# Mutating a minibinder against a ribosomal subunit interface protein

## Sequences and site

Target, a ribosomal subunit interface protein from a Marinimicrobia bacterium (possibly one domain of it): MVIEFSARHFQAPNNIREYAENKVQKFMKYNDRATQCQIILEHEHNDHTAEISLSVPGNRFFAKAVTKNMTKSIDNAVKKTMLQLKKHMELLHNHR

Starting binder, 91 residues: SEEDEKLVEKVGNILLSKDGKISEKDIDALLNAVSDFNENELEAAIELLKKNKDKISKKHFEIVKLLFEDADEDDGPDDKQFYKIFKEIMQ

Structure prediction before any mutation:
Amino acid sequence: MVIEFSARHFQAPNNIREYAENKVQKFMKYNDRATQCQIILEHEHNDHTAEISLSVPGNRFFAKAVTKNMTKSIDNAVKKTMLQLKKHMELLHNHR
Amino acid sequence: SEEDEKLVEKVGNILLSKDGKISEKDIDALLNAVSDFNENELEAAIELLKKNKDKISKKHFEIVKLLFEDADEDDGPDDKQFYKIFKEIMQ
Repeated sequence: MVIEFSARHFQAPNNIREYAENKVQKFMKYNDRATQCQIILEHEHNDHTAEISLSVPGNRFFAKAVTKNMTKSIDNAVKKTMLQLKKHMELLHNHR
Repeated sequence: SEEDEKLVEKVGNILLSKDGKISEKDIDALLNAVSDFNENELEAAIELLKKNKDKISKKHFEIVKLLFEDADEDDGPDDKQFYKIFKEIMQ
């Protein structure tokens, strides 16, 4: 899985980048066909935004979370993306 | 406190609502509330859900399971504890 990371209008600390890149590995552990994950962080005033786009063959999932803490925003965005991925995989399984 | 009760009430309104779809806004509110729980709020939410477990739909349980079943050390102990107890309630 190729991971693309960017921060809009600020310089993300290395520990935040590493945290985000480590968290998105959960997608590939759940579905080893994941091809690309884009992470976009934004910080405006007290709002910390994490946007995650996950690509698998034939599908793309997107989630956004805004909180007062960047690691919480990353966690929430990853959970929302994983929910979409899990629902997609459950639908495929339930069509037997 | 009054703020603490509002977070617990938010979780209750989402998970104990009539059998309907959980919106993306409801998911955001649930995630934000659970992540902001202190120890007392977590206990209060558990007791509310335990008291009202017959009102928790299978669909709502499945959403909580999918959101929290993978909680690890980085997600904090509250996410793990919330899901562990929620799962025990729904046995």

The site is mostly helical and rich in lysine. One target helix presents Tyr19, Lys23 and Lys26. Another runs from Thr71 to Glu90 and includes Asn76, Lys79, Lys80, Leu83 and Lys86. The starting binder meets this surface with helix 2, helix 4, the acidic loop after helix 4 and the beginning of helix 5. Both chains have an aspartate at position 75.

Nothing here has been tested in the laboratory: all structures and effects on binding are computed. Each step compares a variant with the working design, the best one up to that point.

## Helix 3 and the end of the loop

Step 1 combines I46R, E73D, P77K and D78H, and the variant is superior by the score. None of these positions holds a steady contact with the target before or after, so the contacts do not explain the gain. The set makes the binder less negative and removes a loop proline, but no single mutation can be credited. All four enter the working design.

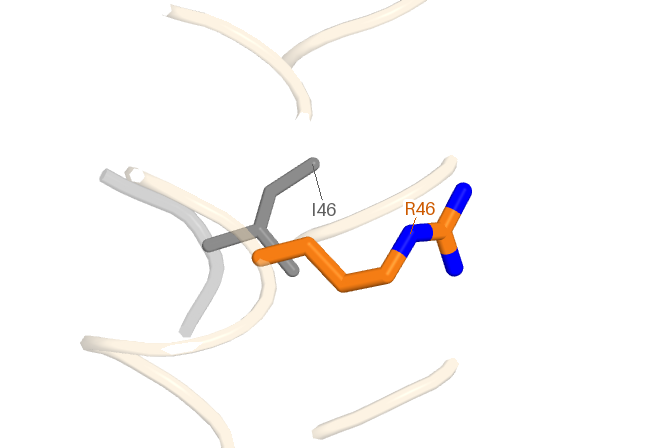
I46R, with no target residue near enough to draw; in the close-ups, old side chains are gray, new ones orange and target residues blue. These views use one predicted model apiece and draw its polar contacts as dashes; the description keeps to bonds found in a majority of the models.

## Helix 2, helix 4 and the acidic loop

Step 2 introduces L67N alone and is far inferior by the score. Binder Leu67, in helix 4, lies against target Lys79 and Leu83, whereas the asparagine variant cannot be placed reliably on the target. A lysine's hydrocarbon stem and a leucine together offer a nonpolar surface, which a short polar amide probably covers poorly. The working design keeps Leu67.

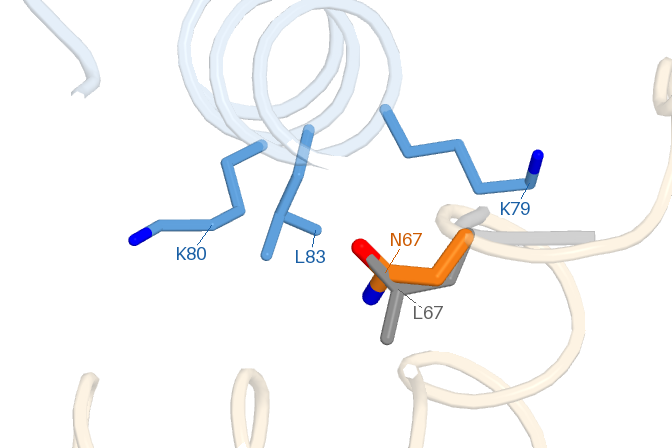
L67N, laid onto the earlier design's pose, with target Lys79, Lys80 and Leu83.

In step 3, L31Y, L67S, E69P and D75N give a far inferior variant, again with no dependable binding arrangement. In the working design, Leu31 rests on target Asn76, Lys79 and Lys80, Glu69 forms a salt bridge with target Lys86, and binder Asp75 pairs with target Lys23, Lys26 and Lys79. The set replaces two interface leucines and removes two charges. A polar residue at 67 echoes step 2, but the cause cannot be isolated.

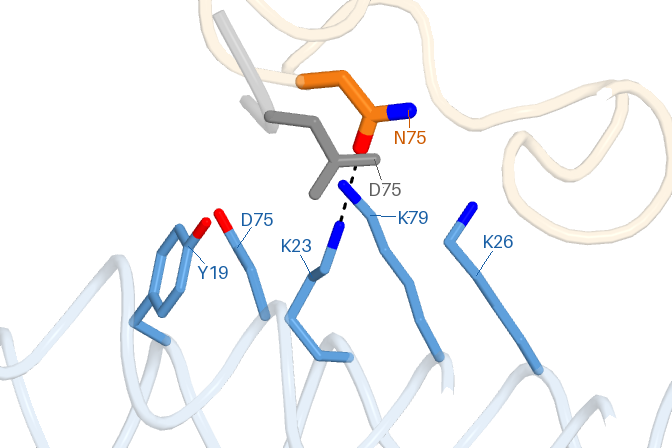
D75N with the target's Tyr19, Lys23, Lys26, Asp75 and Lys79.

The variant of step 4 carries I27E, N32D, E43R and D79G and proves far inferior. Binder Ile27 in helix 2 lies against target Lys80, while the new glutamate touches Leu83 and pairs with Lys87. Binder Asp32 preserves the hydrogen bond that Asn32 makes to target Asn76, and position 43 stays out of contact. Glycine at binder position 79 gives up the salt bridge to target Lys79 and may also loosen helix 5. Binder Glu24 loses its bridge to target Lys80, and Leu67 its contact with target Lys79. The new ion pair apparently does not repay these losses.

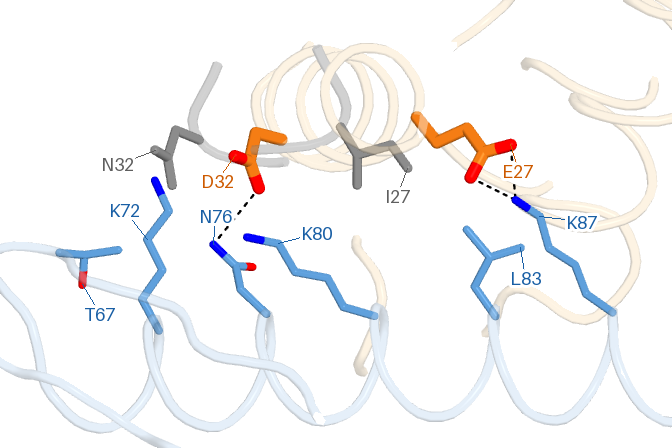
I27E and N32D with target residues including Asn76, Lys80, Leu83 and Lys87.

Step 5, E24D with L66P, is far inferior by the score. Binder Glu24 pairs with target Lys80, and binder Leu66 covers target Leu83 and Lys86 while its backbone hydrogen-bonds to Lys86. The variant has no credible placement on the target. Proline could distort helix 4 just where it meets the site, although the shorter acid at 24 may contribute.

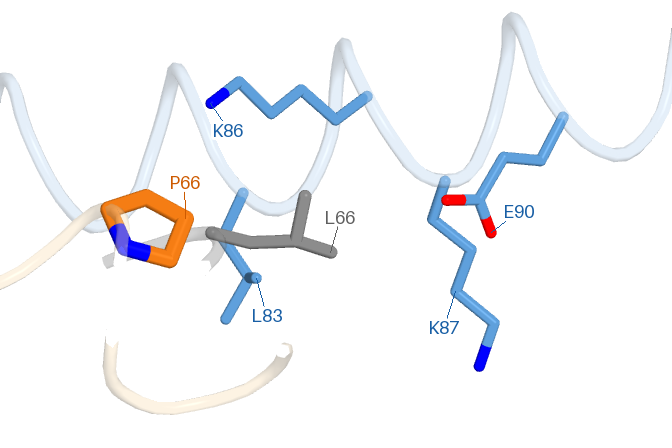
L66P with target Leu83, Lys86, Lys87 and Glu90.

L31A and D74N, in step 6, also produce a far inferior design. Alanine only grazes target Asn76 and Lys79, where leucine fills the space against these two residues and Lys80. In the loop, binder Asp74 has a backbone hydrogen bond to target Tyr19 in the working design, but asparagine makes only faint contact with Tyr19 and Lys23. Binder Asp75 also loses its bridge to target Lys79. Thinner packing and a less well seated loop could each account for the decline.

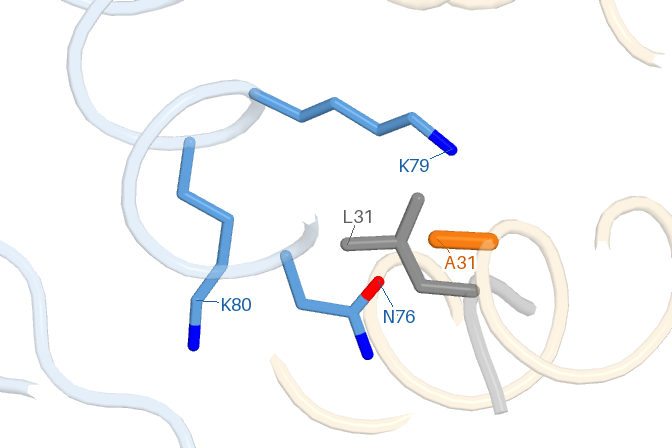
L31A with target Asn76, Lys79 and Lys80.

Step 7 joins I27E, N32D, A44K and D79G, with a far inferior result. Binder Glu27 again reaches target Leu83 and Lys87, and Asp32 now adds a salt bridge to Lys80 alongside its bond to Asn76. Binder Lys44 and Gly79 have no steady contacts. The binder shifts on the target, and both Glu24 and Asp28 lose their bridges to target Lys80. The three mutations shared with step 4 are the likely cause, and they suggest that new acids can displace existing pairings even on a lysine-rich surface.

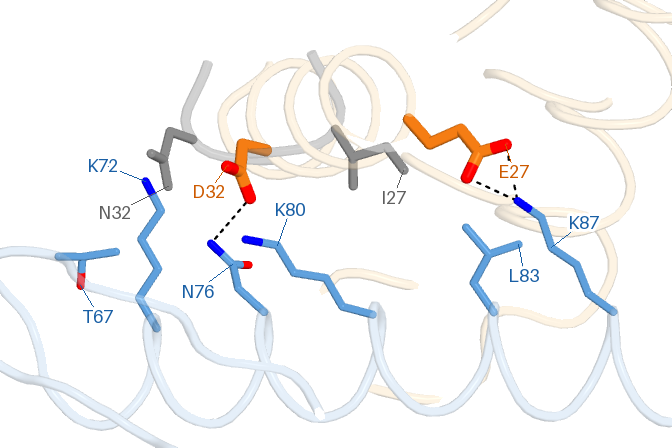
N32D and I27E, shown with target Asn76, Lys80, Leu83, Lys87 and nearby residues.

With E24D, L31Y, E69D and D74E, step 8 is far inferior by the score. The shortened acids at 24 and 69 keep their bridges to target Lys80 and Lys86, respectively. Binder Tyr31, however, retains only target Lys79 of the leucine's three partners, and Glu74 loses the bond to target Tyr19 and merely brushes Lys23. Binder Leu67 and Phe68 both come away from target Lys79, while Asp70 takes over the bridge to target Lys26 from Asp72. One reading is that the bulky ring disturbs the packing around that central Lys79. Step 1 still supplies the working design.

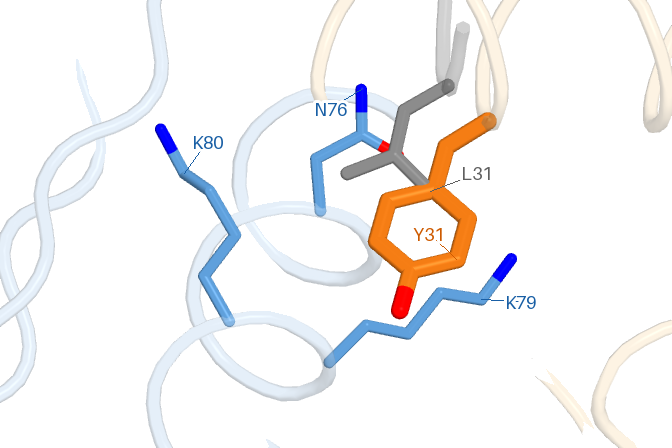
L31Y with target Asn76, Lys79 and Lys80.

## Helices 1 and 3

Step 9 pairs L7K with E41S and is superior by the score. Neither position, in helix 1 and helix 3 respectively, touches the target steadily in either form, so the contacts offer no explanation. As in step 1, the binder becomes less negative away from the interface, which may or may not be the reason. Both mutations are carried forward.

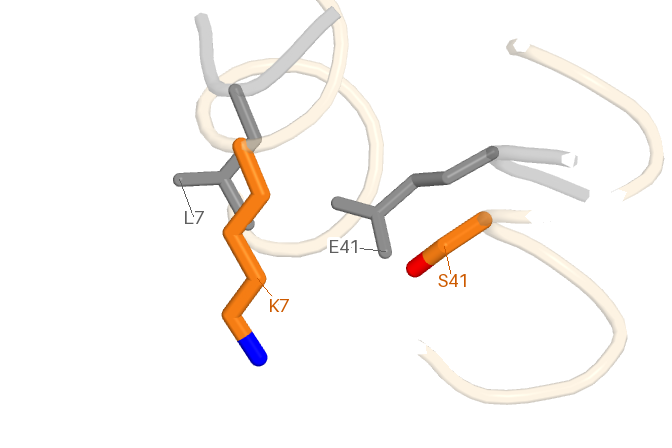
L7K and E41S, with no target residue close enough to be drawn.

## The leucines and the loop

In step 10, the combination of L31Y and L66W is far inferior. Binder Trp66 keeps the backbone bond to target Lys86 but leaves Leu83 and extends toward Lys87 and Glu90. Binder Tyr31 lies on target Lys79 and Leu83, having left Asn76 and Lys80. The whole binder moves: its Glu24 and Asp28 trade target Lys80 for Lys87, and its Asn32 loses the bond to Asn76. The two rings seem to fit only by pushing helix 2 along the target.

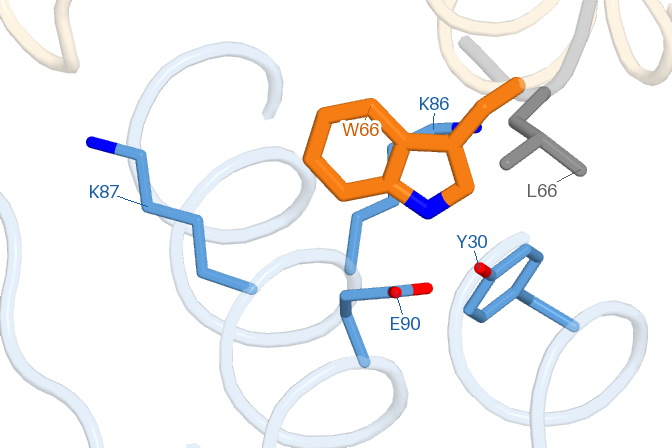
L66W with target Tyr30, Lys86, Lys87 and Glu90, the old binder laid onto the new pose.

Step 11 makes the single mutation L67F, which is far inferior by the score. Phenylalanine touches the same target Lys79 and Leu83 as leucine, yet the binder shifts. Its Ile27 gains contact with target Leu83, and its Leu66 with Met82. Meanwhile the Leu66 backbone bond and Glu69 salt bridge to target Lys86 are lost, as is the Asp70 backbone bond to target Lys26. Nonpolar character appears insufficient here, since a larger side chain unsettles the neighboring polar contacts.

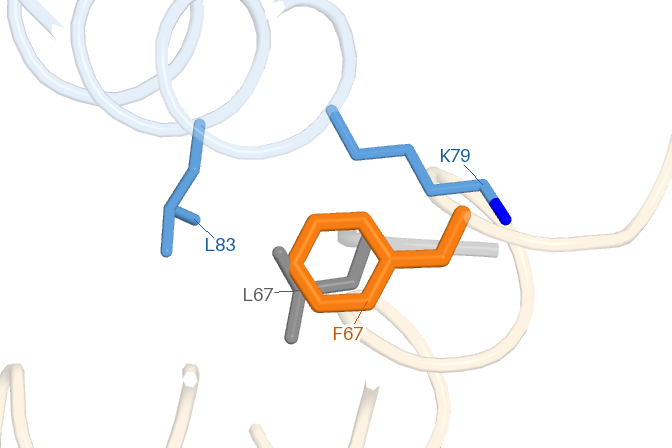
L67F with target Lys79 and Leu83.

E69M and D74Y together leave step 12 inferior to the working design. Methionine lies along target Lys86 but cannot pair with its charge as glutamate does. Tyrosine at 74 exchanges the backbone bond to target Tyr19 for one to Lys23. Binder Asp72 loses its bridge to target Lys23, and Leu31 its contact with target Lys80. Removing two acids from a loop that faces lysines plausibly costs more than the new contacts return.

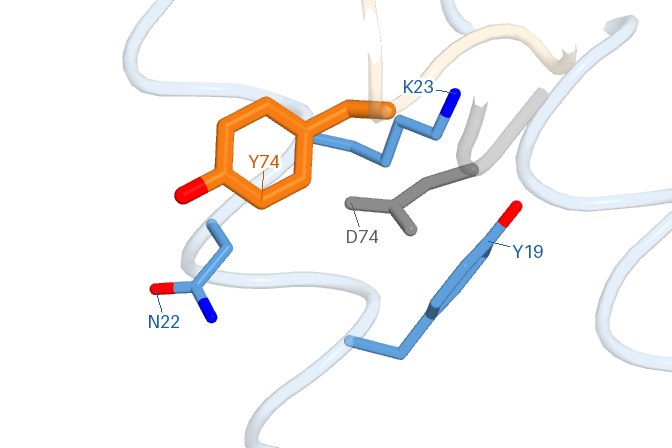
D74Y with target Tyr19, Asn22 and Lys23.

Step 13 comprises E62D and E69F and comes out far inferior. Shortening binder Glu62 withdraws its charge from target Glu90, which should relieve a repulsion. Phenylalanine at 69, however, forfeits the salt bridge to target Lys86 and scarcely reaches that residue. The Asp70 bond to target Lys26 and the Asp72 bridge to target Lys23 also disappear. Position 69 is the likelier source of the decline, though it is not changed alone.

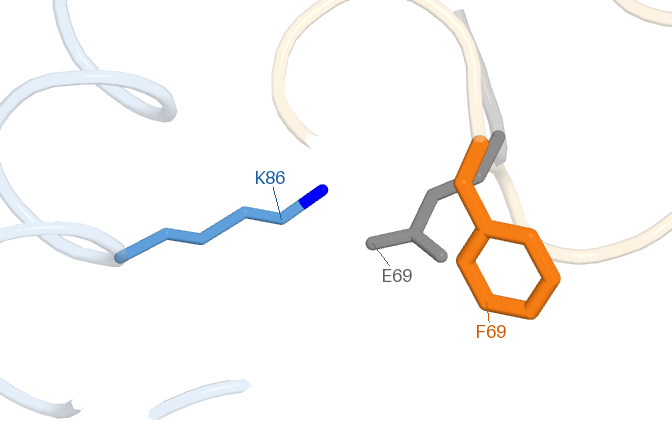
E69F with target Lys86.

The lone mutation D74W in step 14 is far inferior by the score. Binder Asp74 bonds through its backbone to target Tyr19, and with tryptophan the complex has no reliable predicted arrangement. Asparagine, glutamate and tyrosine each lose that bond in earlier variants, so the loop may need both the small size and the charge of aspartate to sit here.

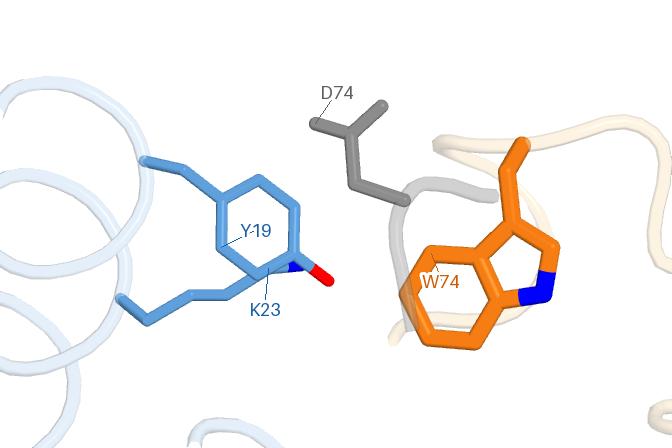
D74W, laid onto the earlier design's pose, with target Tyr19 and Lys23.

## The acidic residues and helix 4

Step 15 applies D28W, D36W, D75I and D79R, and the result is far inferior. In the working design, binder Asp28 pairs with target Lys80, Asp36 with target Lys72, Asp75 with three target lysines, and Asp79 with target Lys79. The variant removes all four acids and puts a positive charge where one of them meets a lysine. It cannot be placed with confidence, probably because so much charge complementarity is lost at once.

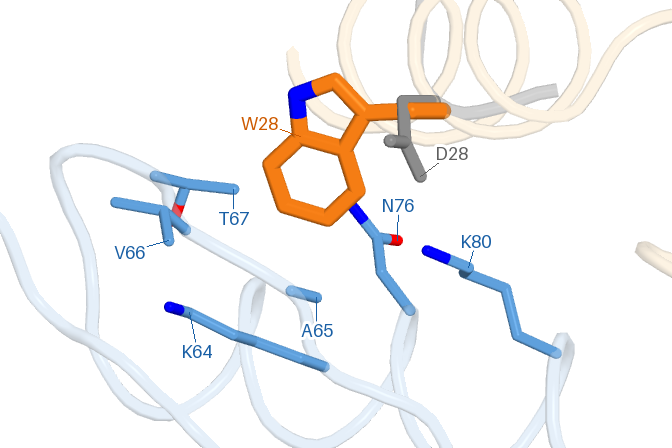
D28W, laid onto the earlier design's pose, with target residues including Val66, Thr67, Asn76 and Lys80.

L67I, the only mutation in step 16, is inferior by the score, though less severely than L67N or L67F. Isoleucine keeps both partners, target Lys79 and Leu83, and binder Glu24 gains some packing against target Lys80. These contacts do not account for the loss. Branching next to the backbone may suit helix 4, or this surface, less well than the shape of leucine.

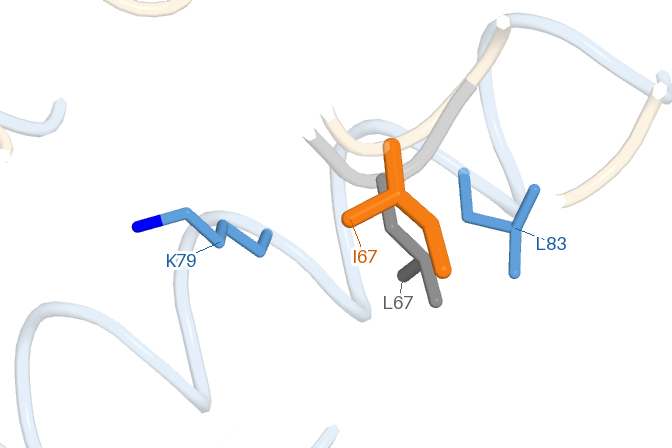
L67I with target Lys79 and Leu83.

In step 17, I63Y, L66Y, A71E and D75K yield a far inferior variant, whose position on the target is uncertain. Binder Ile63 only skirts target Leu83 and Lys87, and Ala71 only skirts Lys26, whereas Leu66 lies firmly on Leu83 and Lys86. Two tyrosines may crowd helix 4, and a lysine at binder position 75 replaces an acid that faces three target lysines. Either could be responsible. The working design remains that of step 9.

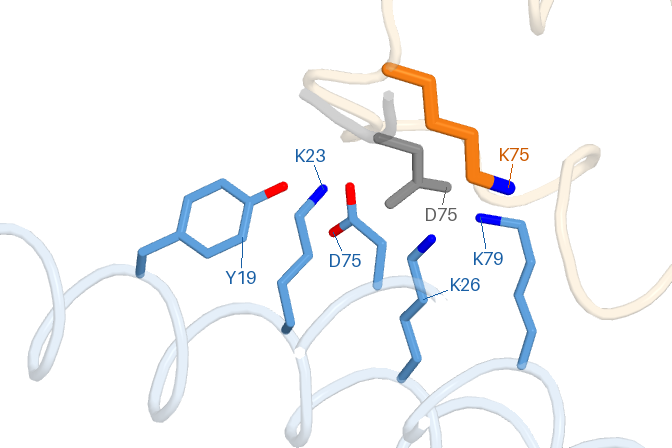
D75K, laid onto the earlier design's pose, with the target's Tyr19, Lys23, Lys26, Asp75 and Lys79.

Step 18 introduces D75E alone, and the variant is superior by the score. Binder Asp75 bridges target Lys23, Lys26 and Lys79 but also sits close to the like charge of target Asp75. The glutamate has no steady target contact at all, so those bridges are evidently dispensable in this variant. Instead, binder Asp74 and Lys77, the latter introduced in step 1, gain hydrogen bonds to target Tyr19, although Asp74 now lies near target Asp75. A rearranged loop, rather than direct contact by the glutamate, probably explains the gain. The mutation is retained.

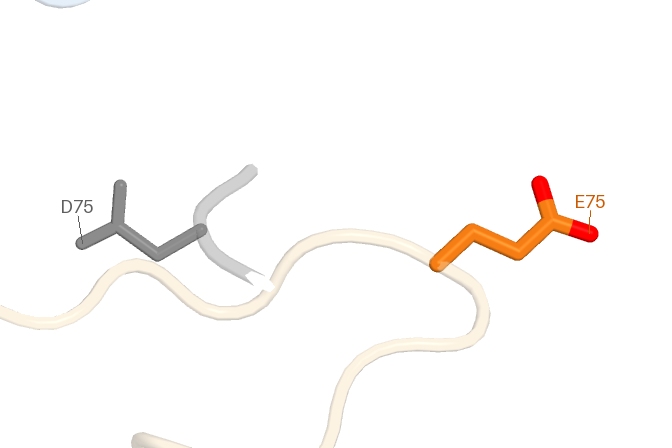
D75E, with the old binder laid onto the new pose and no target residue near enough to draw.

## The resulting interface

The best design is that of step 18, which carries L7K, E41S, I46R, E73D, D75E, P77K and D78H. By the score it is far superior to the starting binder, and its interface is predicted with confidence.

Its sequence is: SEEDEKKVEKVGNILLSKDGKISEKDIDALLNAVSDFNENSLEAARELLKKNKDKISKKHFEIVKLLFEDADDDEGKHDKQFYKIFKEIMQ

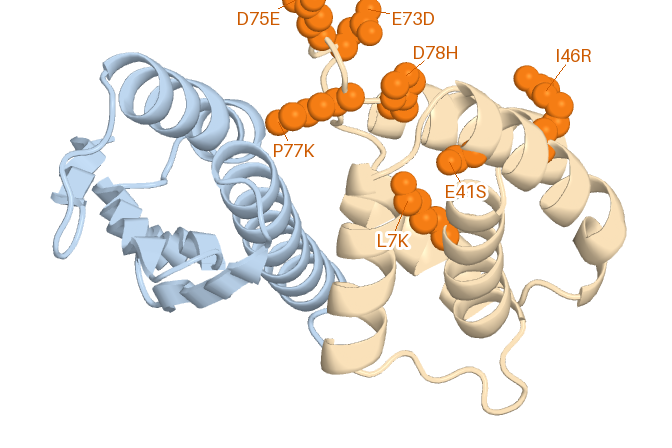
The whole final complex, with the target pale blue, the binder pale orange and side chains that differ from the start as orange spheres.

The predictions favor a compact nonpolar center on the binder: Leu31 against target Asn76, Lys79 and Lys80, Leu66 against Leu83 and Lys86, Leu67 against Lys79 and Leu83, and Phe68 against Lys79. The evidence is clearest at 67, where polar, aromatic and differently branched replacements are each inferior alone. Leucine also appears preferable at 31 and 66, although these change only alongside other positions.

Around that center, the modelled complex pairs acids with target lysines: Glu24 and Asp28 with Lys80, Asp36 with Lys72, Glu69 and Asp70 with Lys86, Asp72 with Lys23 and Lys26, and binder Asp79 with target Lys79. Binder Asn32 hydrogen-bonds to target Asn76. In the loop, the favored arrangement has Asp74 engaging target Tyr19 and Lys23, glutamate at 75, and Lys77 bonding to target Tyr19 and Thr71 while pairing with the target's Asp75.

The predictions disfavor variants that put aromatic rings in place of the three leucines or Asp74, introduce proline at 66, or strip the acids from 69 or 79, though most of these come with other mutations. They also give no reason to add salt bridges at the expense of established packing.